# Minibinder replacements against a DUF1868 domain-containing protein

This site on a DUF1868 domain-containing protein from Pseudomonadota poses a mixed chemical problem. It is built largely from loops, where charged side chains lie among prolines and aromatic rings, so a binder has to cover nonpolar surface while accommodating the charges beside it. All structures and binding effects here are model predictions, not experimental findings.

Target sequence: MKGTLLTLAGMATSMSRAADHLPNDTGRKFAADGRVLPFRGNTIICHLPQQEKDSDAFDALLDIYRALPAEPWARNVTALPPSSYHMTVFGGANDKARRYPLWPAGLPLDMPIEECDRILADRLRQFRLGEDASPYRMRVDPAEPSAKEKPLTLRLLSADEDTETRLRRLRDRLSQVTGIHEPDHERYGFHITLGYQFAPLTDDEDAAWRRSLAAWKTTIAQRVPVITLGNPEYCLMNDMFAFRRQFYLT

Starting 88-residue minibinder: GEERKQELMKKLAELLAEFQAENPDSLNKPDFDKIDYDNLSNDQLYDLIVFFGANKDDFSKEDAKEADRLIDEIDEESDEDVFSYFWI

In silico complex, binder last:
């Protein structure tokens, strides 16, 4: 006869769904302990200029990077290396999304990623930006952080209609040449990722994060009212820490 | 909340499973026979969104509008932007 009834009842403690919820990228891009995970693929991005003119945005983001260790929620996020800071123009193919239309049309779903990289590179070397070339004038979205905003994601808006038109048209043309079409293609939200949350936040940590994000957005908007980006780059990645430029689209 | 999100995800999965049953040649179909409709993961939600997007033109106007509405409501109940799953 087993005298473990209380132990079993105690082990059946009901857990809040909020307490069990892991961030969307936990187990995909980052482990639950904050280690970066393999995320092999290709992408079309604009790195933030880190030198010369137009580096003022990078300098402003570096101040956020310097401030992160003091945040009460810092233990639950992995800060990206500042060398990775970029705005994605168009997502490419990756090992975590081998299904149409996230994978290039006409390419086998089991194709080695290196062959996919080469095929897309060949197409994109022949692609011409034309009227849709840089500069892309962007600005930080001034809206208060929503309940759904990630702690270290900085949403961007096109600073003028010309940039918005050129970026949206460019994305359509890139979708056609790559054969990739993401579900949110038309409504894609431009952004800069500074880090990833890998573990849940407490209510107090969430409130502190939202205050910090709001203050950071205000500071960046004042210091860098326009973020100016150059031509997109075809990049390869092994994880979220580094995006290795193969060439600029021209 | 999360209970409401699970309810909406179940409705979306059921709608898409009915479509798949009527359209056996549909693209990117999830394994609907292995879905636990009372305990859907975020990965499964994203598979459903991709499936709908890939086959949207083959849905009736009414079903496509309902699927779009369900996805928007799921997004409203989610702790994160559901489309951020596709970001790089």
């Amino acid at each position: 006869m087993k005298g473990t009834l209380l132990t079993l009842a105690g082990m059946a403690t009901s857990m809040s769904r909020a307490a069990d919820h892991l961030p969307n990228d936990t187990g995909r891009k980052f482990a639950a302990d904050g280690r970066v995970l393999p995320f092999r693929g290709n992408t079309i991005i604009c790195h933030l200029p880190q030198q010369e003119k137009d580096s003022d945005a990078f300098d402003a983001l570096l101040d956020i990077y310097r401030a992160l260790p003091a945040e009460p929620w810092a233990r639950n996020v992995t800060a990206l290396p500042p060398s990775s800071y970029h705005m994605t123009v168009f997502g490419g193919a990756n090992d975590k999304a081998r299904r149409y239309p996230l994978w290039p049309a006409g390419l086998p779903l089991d194709m080695p990623i290196e062959e996919c990289d080469r095929i897309l590179a060949d197409r994109l070397r022949q692609f011409r930006l034309g009227e849709d070339a840089s500069p892309y004038r962007m600005r930080v979205d001034p809206a208060e952080p929503s309940a759904k905003e990630k702690p270290l994601t900085l949403r961007l808006l096109s600073a003028d209609e010309d940039t918005e038109t050129r970026l949206r048209r460019l994305r359509d043309r890139l979708s056609q040449v790559t054969g990739i079409h993401e579900p949110d293609h038309e409504r894609y939200g431009f952004h800069i990722t500074l880090g990833y949350q890998f573990a849940p936040l407490t209510d107090d940590e969430d409130a502190a994060w939202r205050r910090s994000l709001a203050a950071w957005k205000t500071t960046i908007a004042q210091r860098v009212p326009v973020i100016t980006l150059g031509n997109p780059e075809y990049c390869l990645m092994n994880d979220m820490f580094a995006f290795r430029r193969q060439f600029y689209l021209t | 909340g999360e209970e409401r999100k699970q309810e909406l995800m179940k409705k979306l999965a059921e709608l898409l499973a009915e479509f798949q049953a009527e359209n056996p040649d549909s693209l990117n179909k999830p394994d609907f026979d292995k879905i636990d409709y009372d305990n859907l993961s975020n990965d499964q939600l994203y598979d459903l969104i991709v499936f709908f997007g890939a086959n949207k033109d083959d849905f009736s106007k009414e079903d496509a509008k309902e699927a779009d509405r369900l996805i928007d409501e799921i997004d409203e109940e989610s702790d994160e932007d559901v489309f951020s799953y596709f970001w790089i």

Each trial makes one replacement in the parent sequence, the best design up to that point, and is compared with it.

## E2K

When E2K is modeled, the complex is essentially unaffected. The binder's Glu2, in helix 1, has no lasting target contact, and lysine only grazes the target's Asp20. The parent sequence stays.

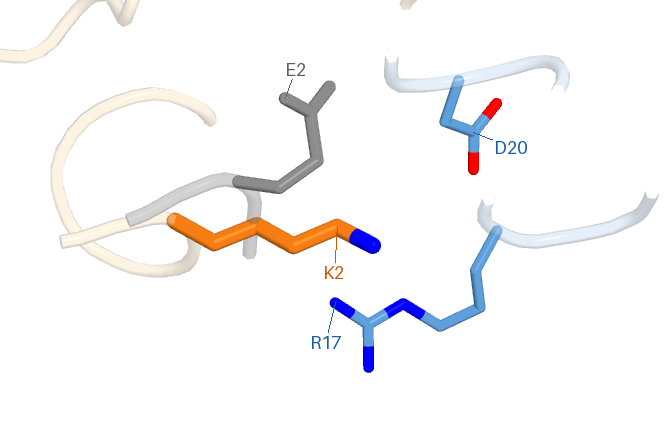
E2K near target Arg17 and Asp20, with the old side chain in gray, the new one in orange and target residues in blue. Throughout, dashed lines are the polar contacts of just the one model drawn; the text follows the consensus of the predictions, so the two can differ.

## I49R

Variant I49R is predicted to be affinity-lowering. Ile49, in binder helix 2, rests against the target's Pro183. Arginine finds no steady partner, and binder Phe83 also loses touch with that proline. A long, charged side chain probably covers the nonpolar ring poorly, and Ile49 is retained.

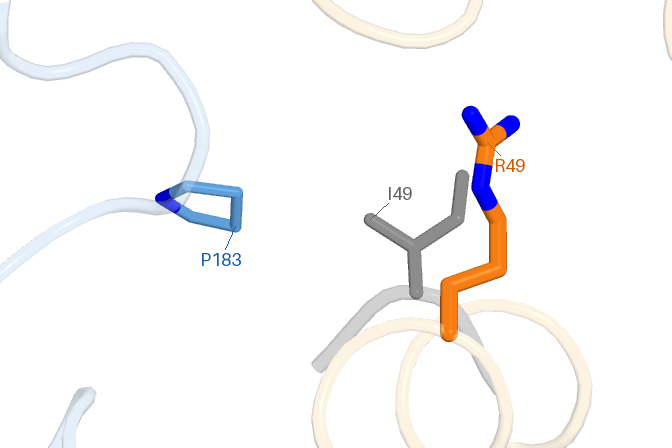
I49R beside target Pro183.

## S78Q

What S78Q does to predicted binding is weaken it. At this binder loop position, serine and glutamine both just brush the target's Lys148. Small shifts occur elsewhere, but the contacts offer no clear explanation. Ser78 stays.

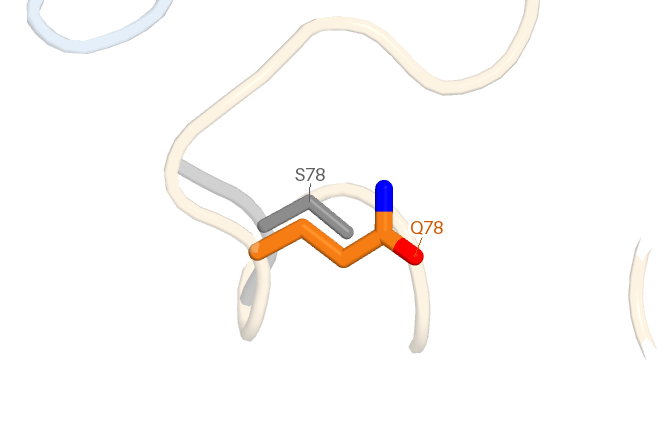
S78Q, with no target residue close enough to draw.

## D58K

The D58K variant is predicted to bind the target better. Neither side chain at this helix 2 position holds a target contact, so the effect is presumably indirect. Elsewhere, binder Ser84 gains a hydrogen bond to target Lys150, and binder Ile88 trades target Phe39 and Phe243 for Gly91. D58K enters the parent sequence.

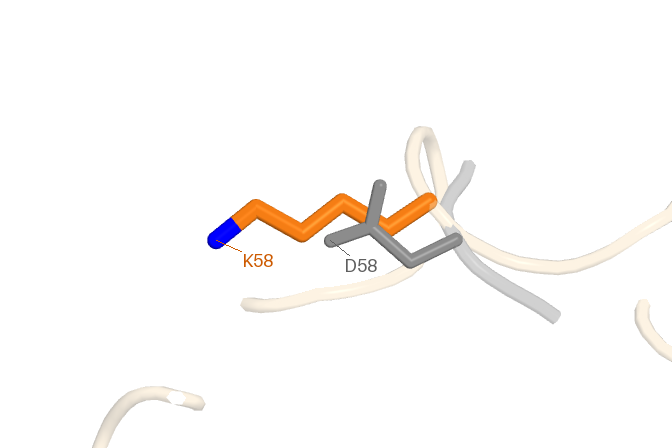
D58K, with no target residue near enough to show.

## S84D

S84D greatly weakens modeled binding to the target. Ser84, in binder helix 4, hydrogen-bonds to target Lys150. Aspartate still lies against that lysine but forms a salt bridge with target Arg155 instead, while the bridge from binder Asp72 to target Arg187 disappears. The new ion pair apparently does not repay these losses, and Ser84 is kept.

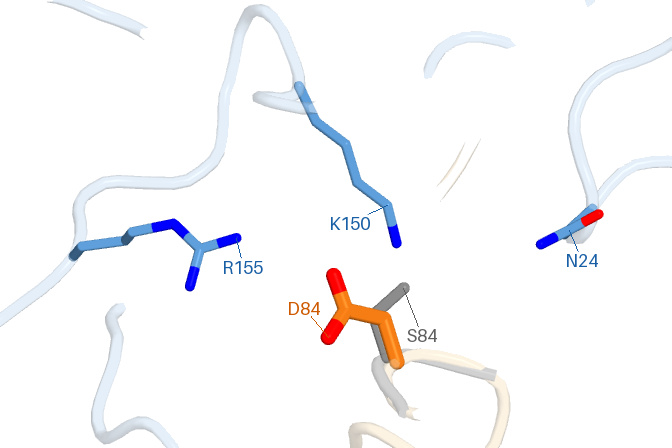
S84D among target Asn24, Lys150 and Arg155.

## V50A

When V50A is modeled, the complex is destabilized. Val50, in binder helix 2, nestles against target Arg99 and Leu102, whereas alanine only skims the stretch from Arg99 to Leu102. A lone methyl group seems too small to fill the space, so valine remains.

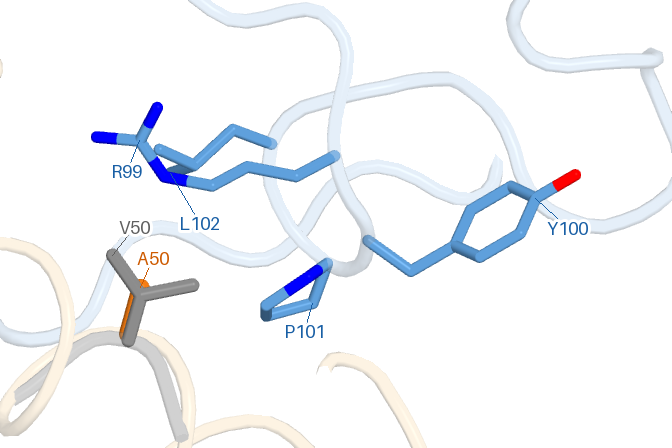
V50A facing target Arg99, Tyr100, Pro101 and Leu102.

## A54D

Variant A54D is computed to be affinity-lowering. Ala54, in binder helix 2, lightly touches target Tyr100 and Pro101. Aspartate presses against Pro101 without gaining a polar partner, which likely costs its carboxylate some hydration for little return. The replacement is dropped.

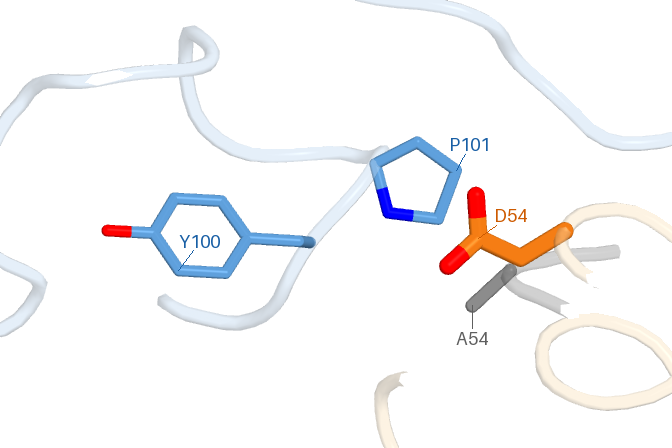
A54D next to target Tyr100 and Pro101.

## E2D

What E2D does to predicted binding is leave it about as is. Like glutamate, the shorter aspartate makes no steady target contact from helix 1. In this pose the position appears tolerant of both length and charge, and Glu2 stays.

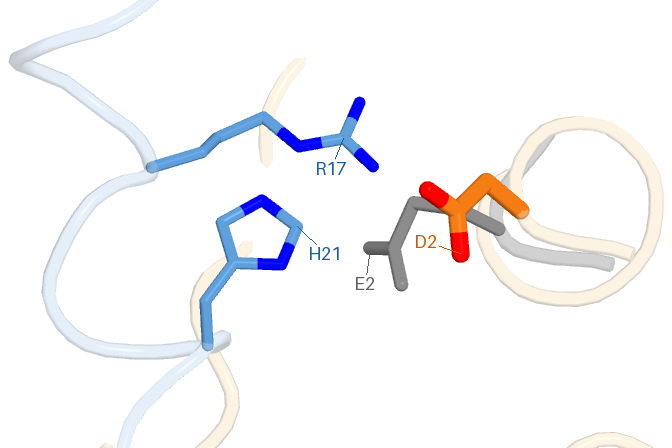
E2D near target Arg17 and His21.

## F86L

The F86L variant is expected to bind the target far worse. Phe86, in binder helix 4, lies against target Leu102 and Pro183. Leucine reaches both, plus Glu182, so the list of partners alone does not explain the drop. The broad, flat ring may fit this surface more closely than a branched chain. Phe86 is retained.

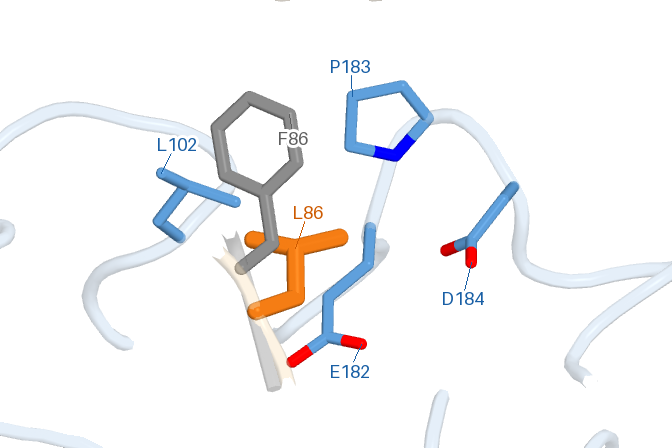
F86L among target Leu102, Glu182, Pro183 and Asp184.

## G53E

G53E strengthens predicted binding to the target. Gly53, in binder helix 2, hardly reaches target Pro101. Glutamate extends along target Pro101, His181 and Pro183 and hydrogen-bonds to the histidine, while binder Ile88 gains a backbone hydrogen bond to target Lys29. The side chain plausibly fills a gap between two target loops, and glutamate also suits a helix better than glycine. G53E joins D58K in the parent sequence.

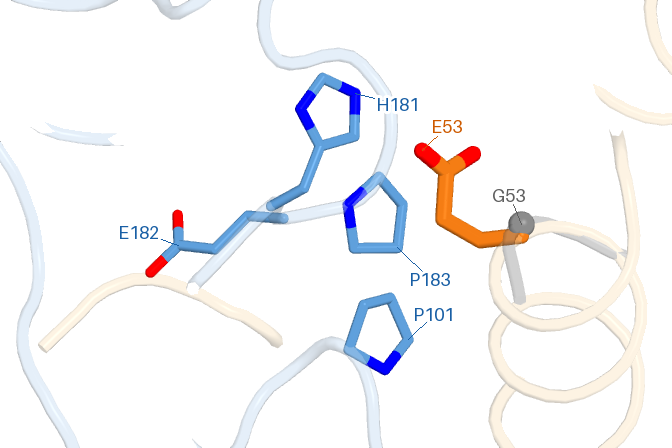
G53E with target Pro101, His181, Glu182 and Pro183.

## Q44E

When Q44E is modeled, the complex is stabilized. Gln44, in binder helix 2, has no persistent contact, and glutamate only grazes target Thr13. Elsewhere, binder Ser41 settles against target Arg17, and binder Ser84 and Tyr85 engage target Asn24 as binder Tyr46 lets go of it. The benefit may come from this rearrangement. Q44E is carried forward.

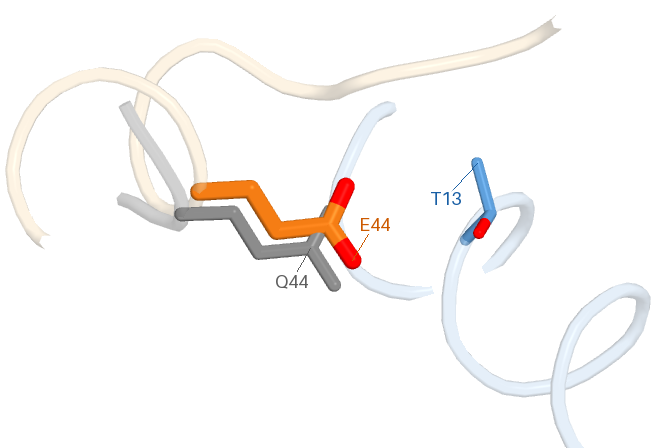
Q44E near target Thr13.

## D81N

Variant D81N is predicted to be affinity-preserving. Aspartate and asparagine in this binder loop both make only glancing contact with target Asn24 and Lys148, so the charge seems dispensable. Binder Glu80 gains a salt bridge to target Lys150 without a clear benefit, and the parent sequence is unchanged.

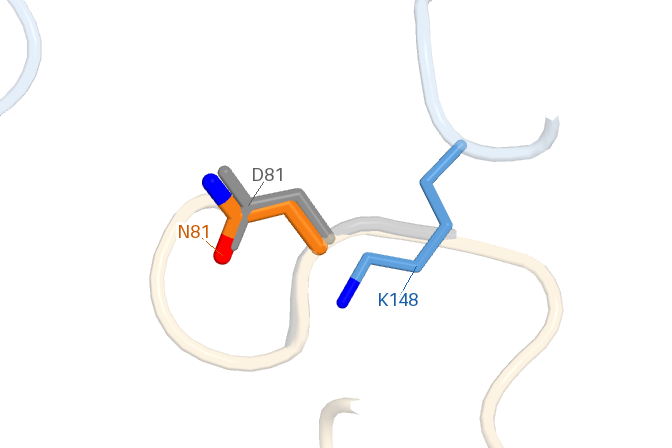
D81N near target Lys148.

## F86M

What F86M does to modeled binding is weaken it sharply. Methionine keeps the helix 4 contact with target Leu102 but loses Pro183. The pose shifts, and binder Glu2, Asn39 and Ser41 lose their contacts with target Arg17. Together with F86L, this suggests that hydrophobicity alone cannot stand in for the ring. Phe86 stays.

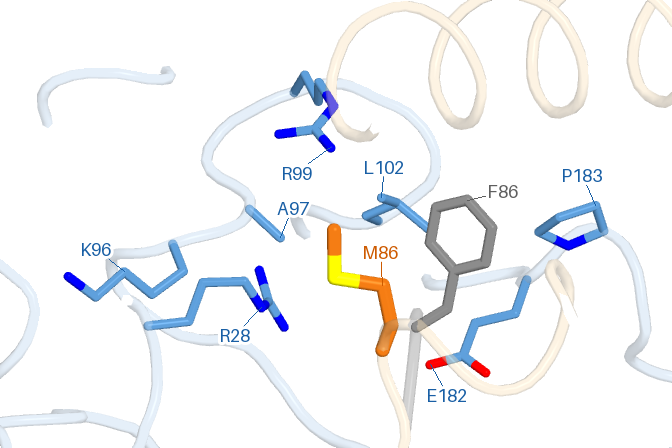
F86M with nearby target residues, including Arg99, Leu102, Glu182 and Pro183.

## Q6H

The Q6H variant is predicted to bind the target about as well. Gln6, in binder helix 1, just reaches target Arg17, while histidine lies against it and forms a hydrogen bond. That bond may offer little more than water already does. The replacement is not adopted.

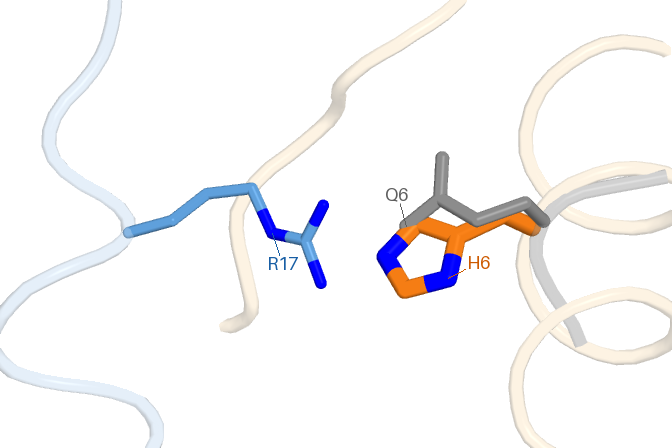
Q6H beside target Arg17.

## I88K

I88K greatly weakens computed binding to the target. The binder's C-terminal Ile88 sits against target Gly91, Gly92 and Met237, with a backbone hydrogen bond to Lys29. Lysine still touches Gly91 and Met237, and adds a hydrogen bond to the Gly92 backbone and a salt bridge to target Glu182. However, the Lys29 bond is lost, as are the more distant contacts with target Arg17. The new polar links probably cannot make up for putting a charge where isoleucine fits, and Ile88 is kept.

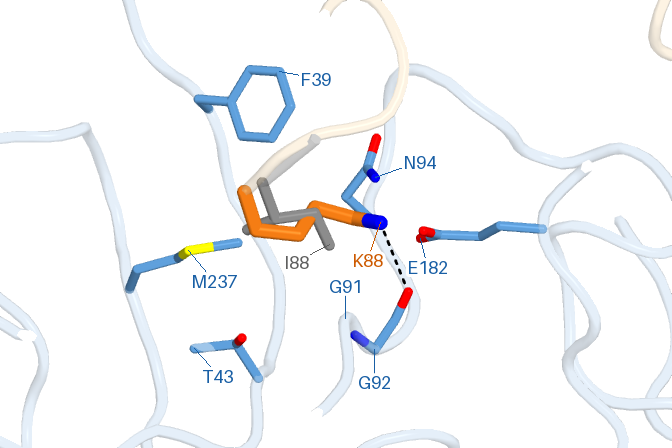
I88K among target residues including Gly91, Gly92, Glu182 and Met237.

## W87L

When W87L is modeled, the complex is strongly destabilized. Trp87, in the binder's terminal loop, spans target Thr153, Tyr188 and His191. Leucine keeps the backbone hydrogen bond to target Lys29, but of those side chains it reaches only Tyr188. Binder Ser84 also loses its bonds to target Asn24 and Lys150. The large indole seems needed to fill this site, so Trp87 remains.

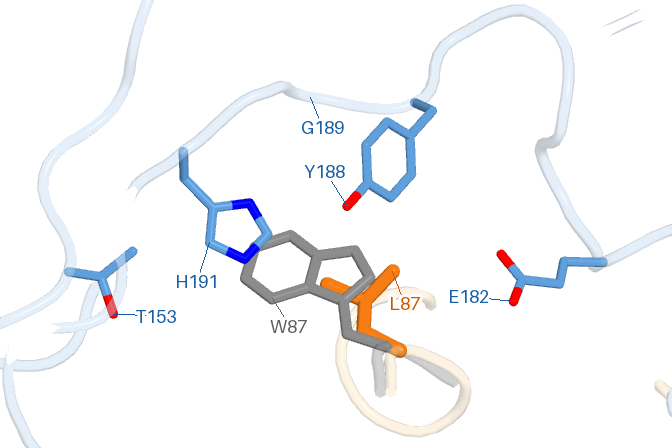
W87L with target Thr153, Glu182, Tyr188, Gly189 and His191.

## F83Y

Variant F83Y is predicted to be affinity-lowering. Both rings lie against target Pro183 and Asp184 from binder helix 4, and the added hydroxyl gains no hydrogen bond. Target Asn24 exchanges binder Ser84 for Tyr46 as a partner. An unpaired hydroxyl may be the cost, though the contacts do not settle this. Phe83 stays.

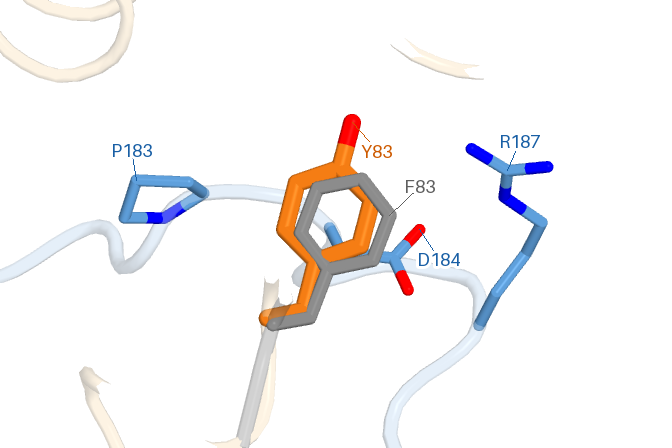
F83Y beside target Pro183, Asp184 and Arg187.

## Q44E+G53E+D58K

The best design overall carries Q44E+G53E+D58K. It is predicted to bind far better than the starting design, and its interface is modeled with confidence.

Final sequence: GEERKQELMKKLAELLAEFQAENPDSLNKPDFDKIDYDNLSNDELYDLIVFFEANKDKFSKEDAKEADRLIDEIDEESDEDVFSYFWI

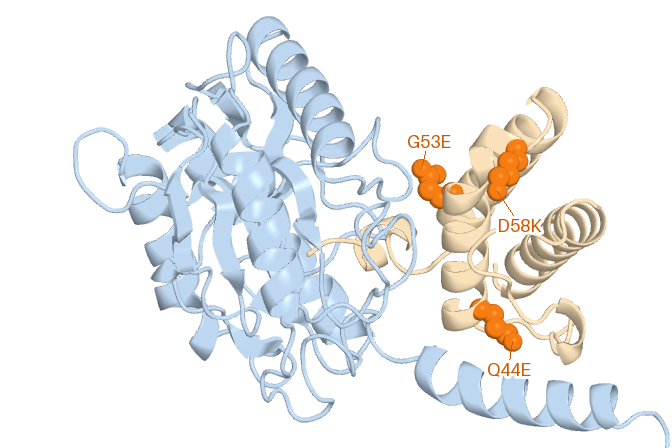
The final complex, with the target in pale blue, the binder in pale orange and the side chains that differ from the start as orange spheres.

## What this target wants from a binder

The predictions favor large nonpolar side chains at the binder's C-terminal end: Phe86 against target Leu102 and Pro183, Trp87 across Thr153, Tyr188 and His191, and Ile88 at Gly91, Gly92 and Met237. Nearby, they prefer phenylalanine to tyrosine at binder position 83, and a small, neutral Ser84 that hydrogen-bonds to target Asn24 and Lys150.

On binder helix 2, they favor branched nonpolar Ile49 and Val50 against target Pro183 and Arg99, respectively, and a small Ala54. Glu53 reaches target Pro101 and Pro183, contacts that persist in the final model although its hydrogen bond to His181 does not. Binder Glu44 and Lys58 are also favored, apparently for indirect reasons, while positions 2, 6 and 81 tolerate the replacements tried.

The changes to avoid, by these predictions, are aliphatic substitutes for the binder's rings at 86 and 87, a smaller side chain at 50, glutamine at 78, and the charged residues tried at 49, 54, 84 and 88. A new salt bridge is no assurance of better predicted binding when it displaces existing contacts.